The target is the NIF system FeS cluster assembly NifU C-terminal domain-containing protein from Hyphomicrobiales.

Target sequence: MTTLDSGGCPRSEGSSASEAETMRLILQAIAEARPGIQADGGDIEFLGLRGHRVEVRLTGKCLTCALAGQTLGAIRRRLMEALDQPVMVVPIME

Starting minibinder: SNMDYESYKNAAEAIEEAIEKVIAKKKKDKLRERFLKFLISFIDDLIRDYFEQHKKGKISKKYQKKTERFIKRLKRQKRLIKRLLAQ

Co-folded model of the target and the binder:
């Protein structure tokens, strides 16, 4: 019996509350970083969370400078401390 | 702490997957080039962060050897990305 084909991910009551707090902290960290990215002529958009991967889109000049990696690294470090999870901020290529 | 080790492991795995997607993309356009340069910058930041934490004594001796294996993996990934850019 394979009930995993169409139901997607199993749901857990504790996981739902924890996932909402995780999402809130991710969105907050991105929002806090966004003004600095915009000041550099770029922008950042949250695309989704897949496991421990925070998927984002960076646009503008941020993709071509040495500071782009530091920007995502700073978000990762903040999230790692706040979530106590081994998160990774991953830029998605369009 | 155990979170530092796992974070570097997750980074190396995510970067490996990103590299695989770039290799699968046959078209060499500006977006591909910018993304590869970003990955280099991102790896440099991870490596710099590791050595800063190590200098501050925040890397557990218990996990140091495992973490350094992932740092070496990140350095190898950086070299591959540079080769992809040179093509």
């Amino acid at each position: 019996m394979t009930t995993l084909d169409s139901g997607g991910c199993p749901r857990s009551e504790g996981s739902s509350a924890s996932e909402a707090e995780t999402m809130r902290l991710i969105l907050q960290a991105i929002a806090e970083a966004r003004p600095g990215i915009q000041a550099d002529g770029g922008d950042i958009e949250f695309l989704g969370l897949r496991g421990h991967r925070v998927e984002v889109r960076l646009t503008g000049k941020c993709l071509t400078c040495a500071l782009a990696g530091q920007t995502l690294g700073a978000i990762r470090r903040r999230l790692m401390e706040a979530l106590d999870q081994p998160v990774m901020v991953v830029p998605i290529m369009e | 702490s155990n979170m530092d080790y796992e974070s570097y492991k997750n980074a190396a795995e995510a970067i490996e997957e990103a590299i695989e997607k770039v290799i699968a993309k046959k078209k060499k356009d500006k977006l591909r080039e910018r993304f590869l340069k970003f990955l280099i910058s991102f790896i440099d930041d991870l490596i710099r962060d590791y050595f800063e934490q190590h200098k501050k004594g925040k890397i557990s001796k218990k996990y140091q050897k495992k973490t350094e294996r992932f740092i070496k993996r990140l350095k190898r990934q950086k070299r591959l990305i540079k080769r992809l850019l040179a093509q």

Every structure and binding effect here was computed, not measured in an experiment.

Let's talk about p.Ser41Asp. In the binder's second helix, Ser41 hydrogen-bonded to the backbone of target Ala66 and Gly69. The edit made little difference to predicted binding, so the starting design remained the parent, the best design so far and the basis for the next mutant. Asp41 lost both hydrogen bonds and simply rested against Ala66, which suggests those bonds were dispensable.

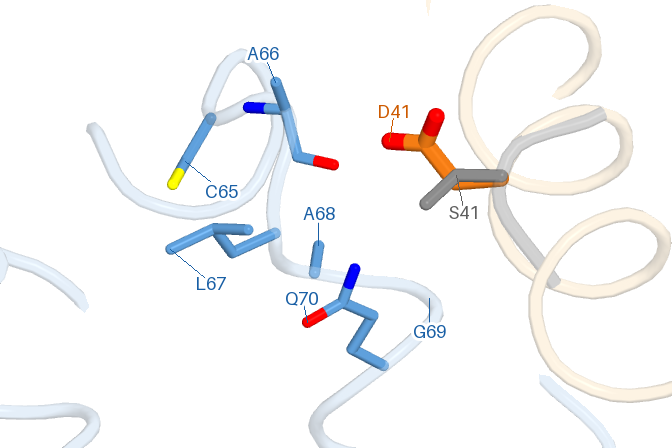
The p.Ser41Asp edit beside target Cys65 through Gln70, with the old side chain gray, the new one orange and target residues blue. The close-ups each come from a single predicted structure, whose polar contacts are dashed; the text follows the consensus of the predictions, so the two can differ.

The next mutant carried p.Phe35Leu, replacing a second-helix ring that lay against target Pro91 and Met93. Its predicted interaction lost a great deal of strength against the parent. The mutant could not be placed reliably on the target, so its contacts were unknown. Perhaps branched leucine fitted this surface poorly.

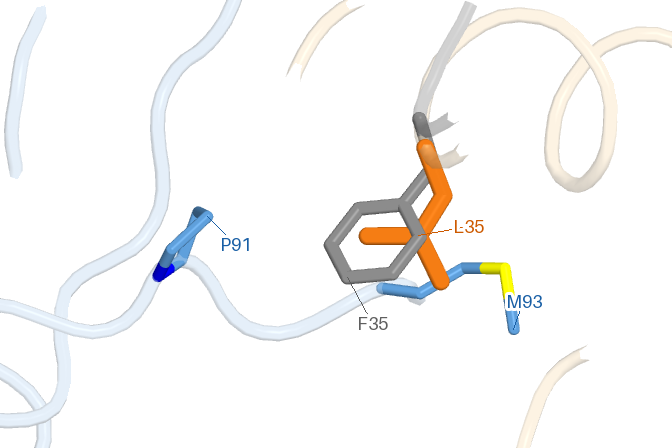
The p.Phe35Leu edit overlaid on the parent's pose, with target Pro91 and Met93.

In the first helix, p.Asp4Tyr replaced an aspartate that only grazed target Met80. With this edit, the binder was predicted to bind far more avidly, and the mutant became the parent. Tyr4 settled against Met80, binder Ser7 gained contact with target Pro86 and a hydrogen bond to the Val87 backbone, and binder Ala14 reached target Val90. A longer, uncharged side chain probably suited the greasy methionine better than a short carboxylate did.

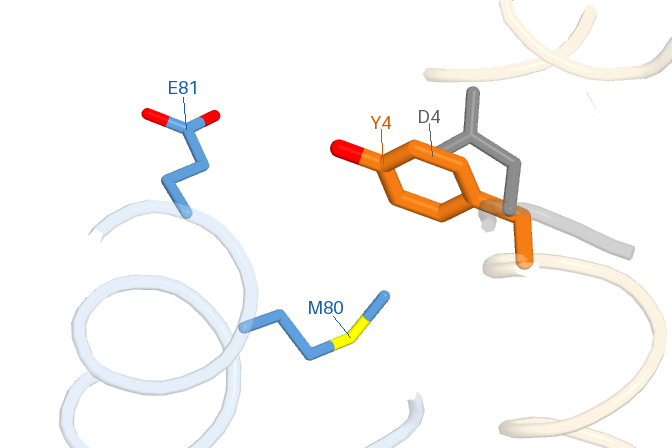
The p.Asp4Tyr edit beside target Met80 and Glu81.

The p.Ala14Gly edit removed a first-helix methyl group that touched target Met88 and Val90. In the prediction, this mutant performed like the parent and was not kept. Gly14 only brushed target Arg53, while binder Ile15 picked up Met88 and binder Phe35 reached target Ile92. Those contacts may have offset the loss.

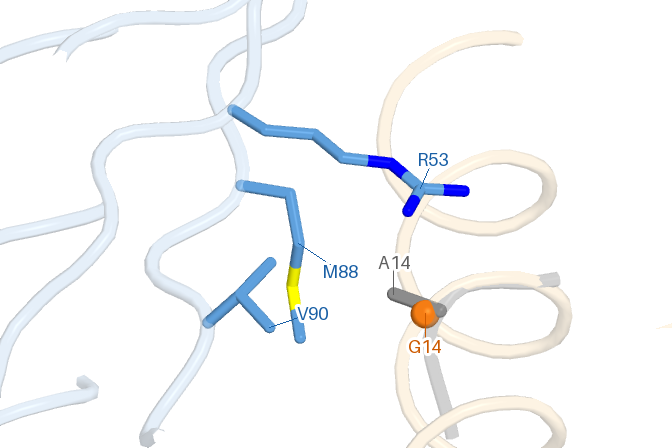
The p.Ala14Gly edit with target Arg53, Met88 and Val90.

Now take p.Ala11Val, one turn earlier, where the alanine sat against target Met88. It badly hurt predicted binding. Val11 still touched Met88, as binder Ned10's side chain now did too, but binder Ala14, Lys25 and Phe35 lost contact with target Val90, Met93 and Pro91, respectively. In this parent, the extra bulk may have shifted how both helices sat.

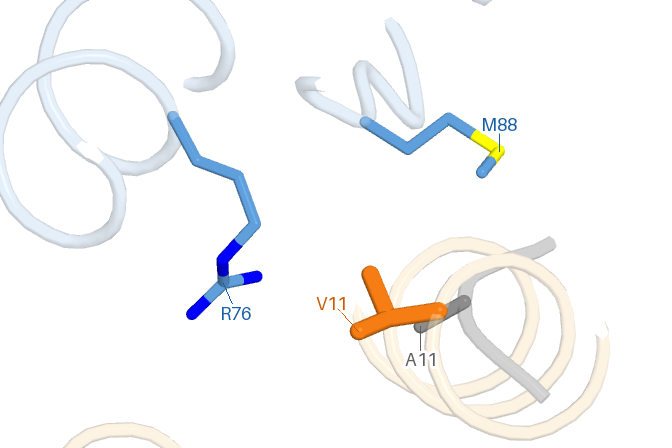
The p.Ala11Val edit near target Arg76 and Met88.

The p.Phe35Lys edit put a charged side chain in place of the ring that touched target Pro91 and Met93. The modelled interaction kept roughly the strength of the parent, which stayed in place. Lys35 held Met93 but not Pro91, and binder Phe38 also reached Met93, while binder Ser7, Ala14 and Lys25 gave up contacts. Lysine's long, flexible chain may have substituted for the ring in a way leucine could not, though the contacts don't settle that.

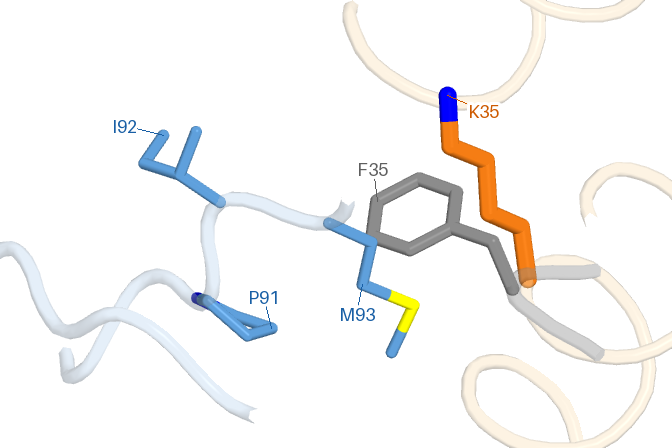
The p.Phe35Lys edit alongside target Pro91, Ile92 and Met93.

Next came p.Leu39Ala, shortening a second-helix leucine that scarcely reached target Pro91. With it, the binder was expected to bind far less avidly. Ala39 made no lasting target contact, and binder Lys25, Phe42 and Leu46 came away from target Met93, Leu72 and Arg76, respectively. Binder Arg48 also ended up near the like charge of target Arg77. Leu39 probably supported the binder's own packing, holding other residues in position.

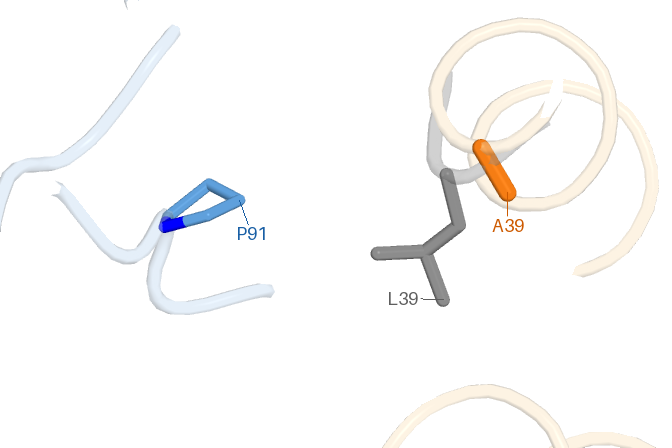
The p.Leu39Ala edit with target Pro91.

The p.Asp45Tyr edit replaced a second-helix aspartate that touched target Gln70 and formed a salt bridge with Arg77. This mutant underperformed the parent in predicted binding. Tyr45 lay against target Gln70 and Gly73 without the salt bridge, and binder Met3, Ser7 and Ala14 lost contacts. A bulky ring against this target helix may have disturbed the fit farther away.

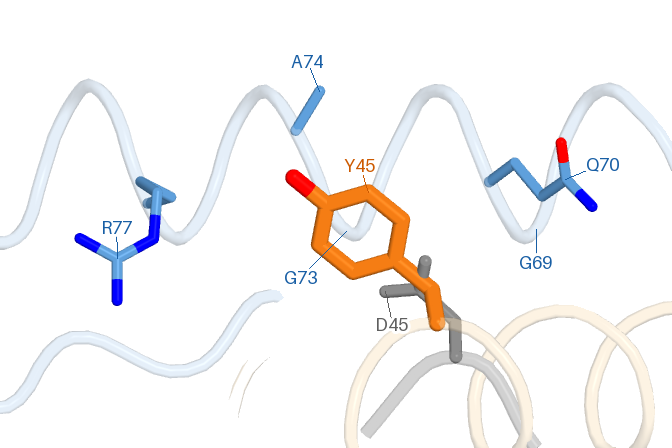
The p.Asp45Tyr edit facing target Gln70, Gly73 and Arg77.

Consider p.Gln53Glu, farther along the second helix, where the glutamine had no consistent contact with the target. It hurt predicted binding, even though Glu53 formed a salt bridge with target Arg76. The contacts don't explain the loss. One possibility is that the new acid competed with binder Asp49, which already paired with that arginine.

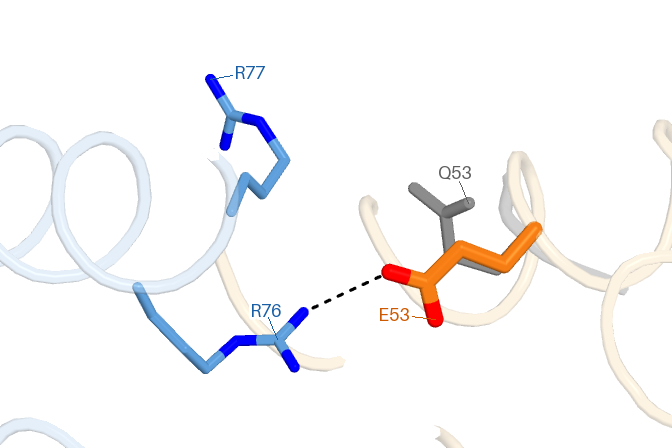
The p.Gln53Glu edit near target Arg76 and Arg77.

The p.Tyr4Val edit exchanged the tyrosine resting on target Met80 for a short, branched residue. The computed interaction lost strength against the parent. Val4 hardly reached Met80, and binder Ala14 and Lys25 lost target Met88 and Met93, respectively. Being hydrophobic was apparently not enough here, and valine's limited reach or low helix propensity may have counted against it.

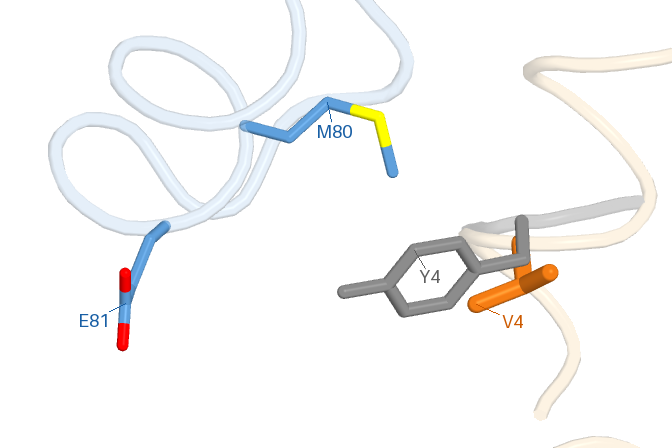
The p.Tyr4Val edit beside target Met80 and Glu81.

Also in the first helix, p.Tyr8Asp replaced a tyrosine that only skimmed target Arg76. With this edit, the modelled binder bound far less avidly. Asp8 made a salt bridge with Arg76, while binder Lys25 lost target Met93. Those changes hardly account for so large a drop. The ring may have helped pack the binder itself, or the carboxylate may have been costly to shield from water.

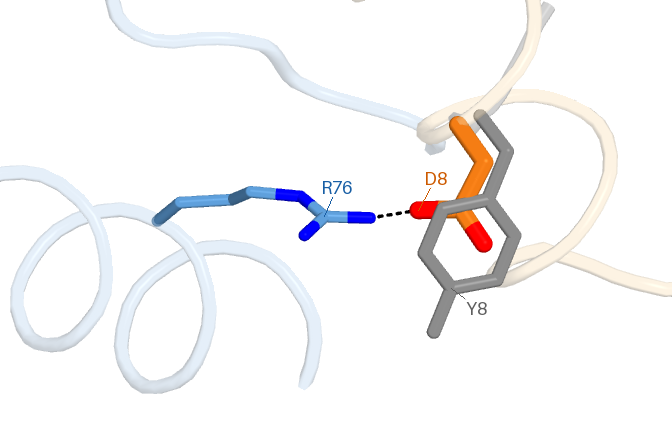
The p.Tyr8Asp edit with target Arg76.

The p.Asp45Asn edit neutralized the aspartate that touched target Gln70 and paired with Arg77. The mutant was predicted to perform like the parent, and Asp45 stayed. Asn45 made only glancing contact with target Gly69, Gln70 and Gly73, while binder Phe42 gained target Val89. Since the salt bridge went at little cost, tyrosine's trouble here more likely came from size than from lost charge.

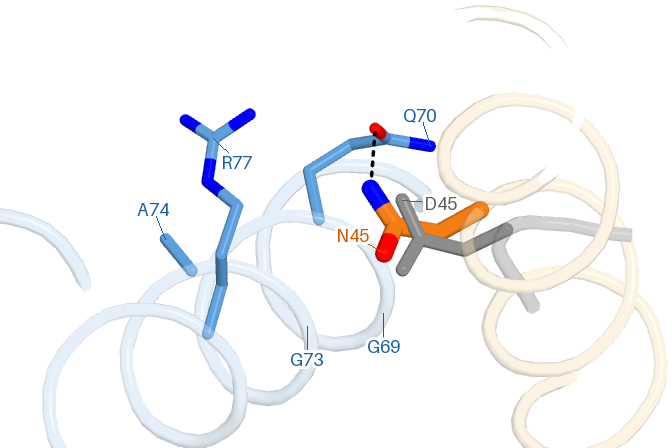
The p.Asp45Asn edit facing target Gly69, Gln70, Gly73 and Arg77.

Let's turn to p.Asp49Leu. This second-helix aspartate formed salt bridges with target Arg76 and Arg77 and also leaned against the latter. The edit severely hurt predicted binding, and no trustworthy bound arrangement emerged. Leucine is similar in shape but cannot balance the arginines' charge, so the acid was probably an anchor for the interface.

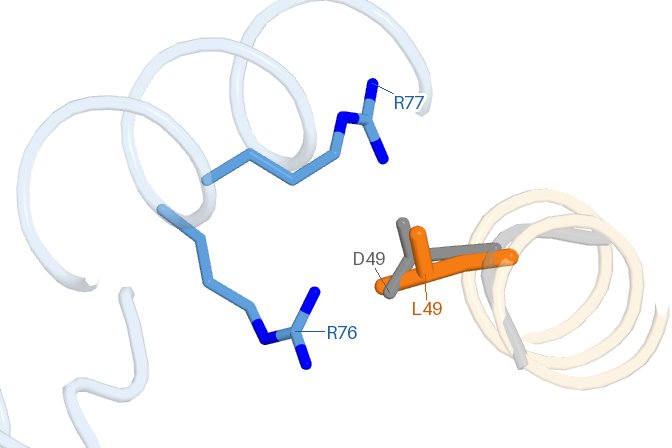
The p.Asp49Leu edit overlaid on the parent's pose, with target Arg76 and Arg77.

The p.Phe38Met edit changed a second-helix ring nestled among target Leu58, Ala68, Gly69, Leu72 and Pro91. The predicted interaction gained strength, and this mutant became the parent, carrying Tyr4 with it. Met38 kept Leu58, Ala68 and Pro91, and binder Phe35 gained target Ile92. A slimmer side chain may have fitted this mostly nonpolar patch more comfortably, despite touching less of it.

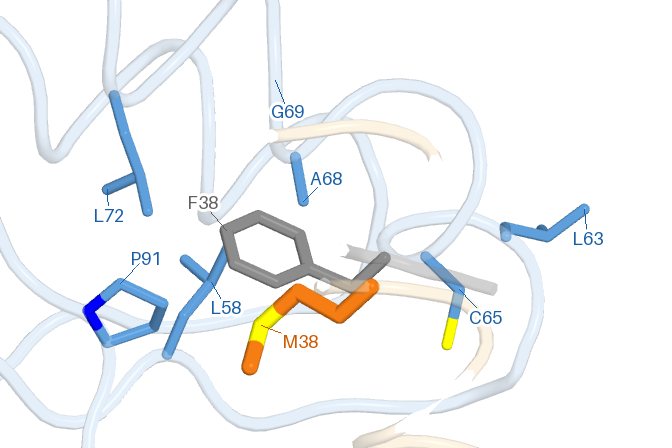
The p.Phe38Met edit among target Leu58, Ala68, Gly69, Leu72 and Pro91.

Then p.Met38His replaced that methionine, which lay against target Leu58, Ala68 and Pro91. With histidine, the binder was expected to bind much as before, so Met38 was retained. His38 traded Pro91 for target Cys65, which also gained contact with binder Lys37 and a backbone hydrogen bond with binder Ser41. Histidine and methionine are both smaller than phenylalanine, so size may have mattered more than hydrophobicity.

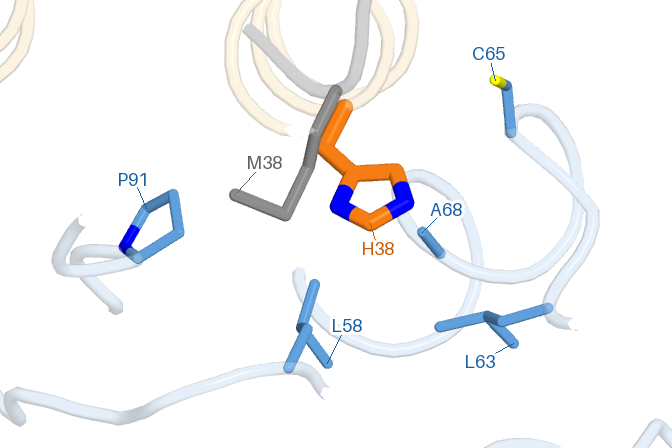
The p.Met38His edit among target Leu58, Cys65, Ala68 and Pro91.

The p.Ala11Val edit came up again, now in the Met38 parent, with the alanine still against target Met88. This mutant performed like the parent in the prediction and was not kept. Val11 held Met88, which binder Asn10 gained and binder Phe42 lost, while binder Asn10 and Ser41 shed hydrogen bonds to the target backbone. The parents for the two attempts differed only at position 38, so methionine there may have given the interface enough play to accept valine.

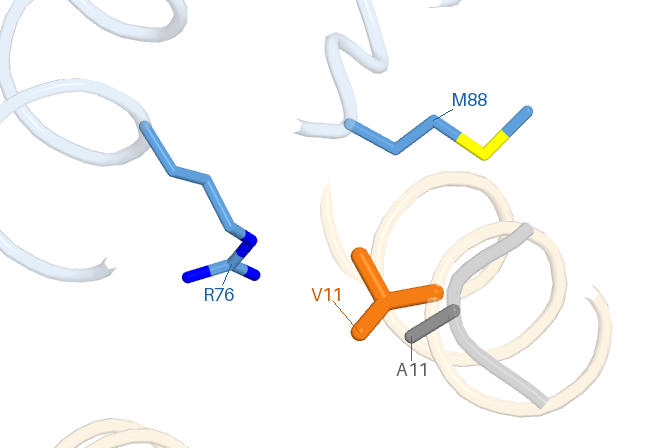
The p.Ala11Val edit beside target Arg76 and Met88.

Now for p.Tyr4Gln, at the tyrosine that covered target Met80. It left predicted binding about the same, and Tyr4 stayed. Gln4 only brushed target Arg76 and Met80, so close aromatic packing seemed unnecessary, at least in this parent. The earlier gain may have come largely from replacing aspartate with a longer, neutral residue better suited to a helix.

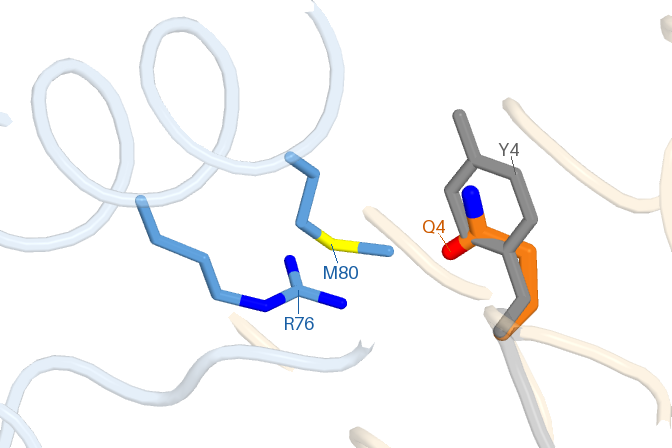
The p.Tyr4Gln edit near target Arg76 and Met80.

The p.Phe42Met edit replaced a second-helix ring that contacted target Leu72, Met88, Val89 and Pro91. The modelled interaction gained strength over the parent, and the edit was carried forward. Met42 kept only Leu72 and Pro91, and binder Leu31 lost target Met93. The contacts alone don't explain the gain, but a flexible side chain may again have seated more easily than a rigid ring.

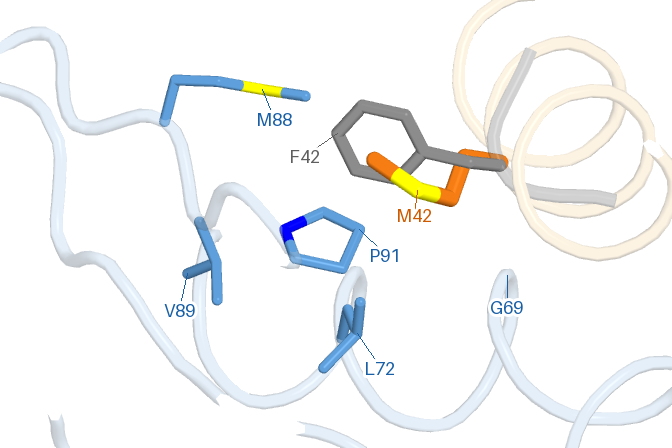
The p.Phe42Met edit among target Leu72, Met88, Val89 and Pro91.

The p.Asp45Glu edit lengthened the acid that, in this parent, touched target Gly69 and paired with Arg77. With it, the binder was predicted to bind about as before, and the parent stood. Glu45 preserved both interactions. Binder Leu46 gained target Met88, while binder Leu31 and Asp49 lost packing against target Glu94 and Arg77, respectively. There was apparently room for the extra methylene but no benefit from it.

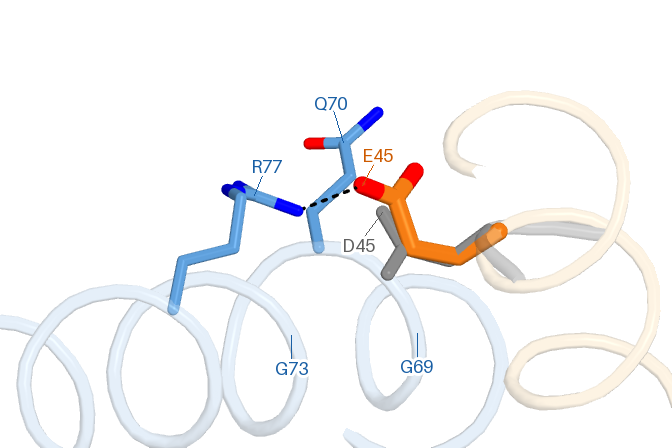
The p.Asp45Glu edit facing target Gly69, Gln70, Gly73 and Arg77.

The best design overall combined p.Asp4Tyr, p.Phe38Met and p.Phe42Met. It had a confidently modelled interface and was predicted to bind far better than the start.

Final sequence: SNMYYESYKNAAEAIEEAIEKVIAKKKKDKLRERFLKMLISMIDDLIRDYFEQHKKGKISKKYQKKTERFIKRLKRQKRLIKRLLAQ

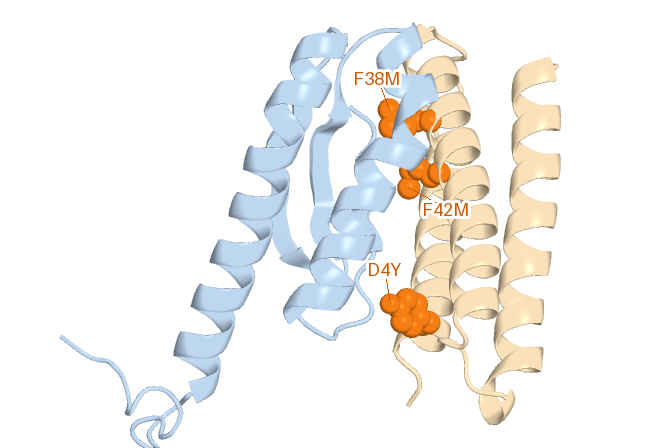
The whole final complex, with the target pale blue, the binder pale orange and the side chains that differ from the start as orange spheres.

For this target, the predictions favor a binder that covers the nonpolar surface around target Leu58, Ala68, Leu72 and Pro91 with medium-sized side chains: methionine or histidine at binder position 38, and methionine at 42. They favor aspartate at 49, facing target Arg76 and Arg77, and a long, neutral residue such as tyrosine or glutamine at 4, near target Met80. They also favor keeping binder Tyr8 and Leu39, although both hardly touched the target. Binder position 35, beside target Met93, accepted phenylalanine or lysine, and 45 accepted aspartate, asparagine or glutamate. Alanine was the safer choice at 11, against target Met88, since valine was tolerated only alongside Met38.

The predictions argue against leucine at binder position 35 or 49, aspartate or valine at 4, and a bulky ring at 45. They also discourage acids at 8 or 53, where a new salt bridge to target Arg76 came with weaker predicted binding.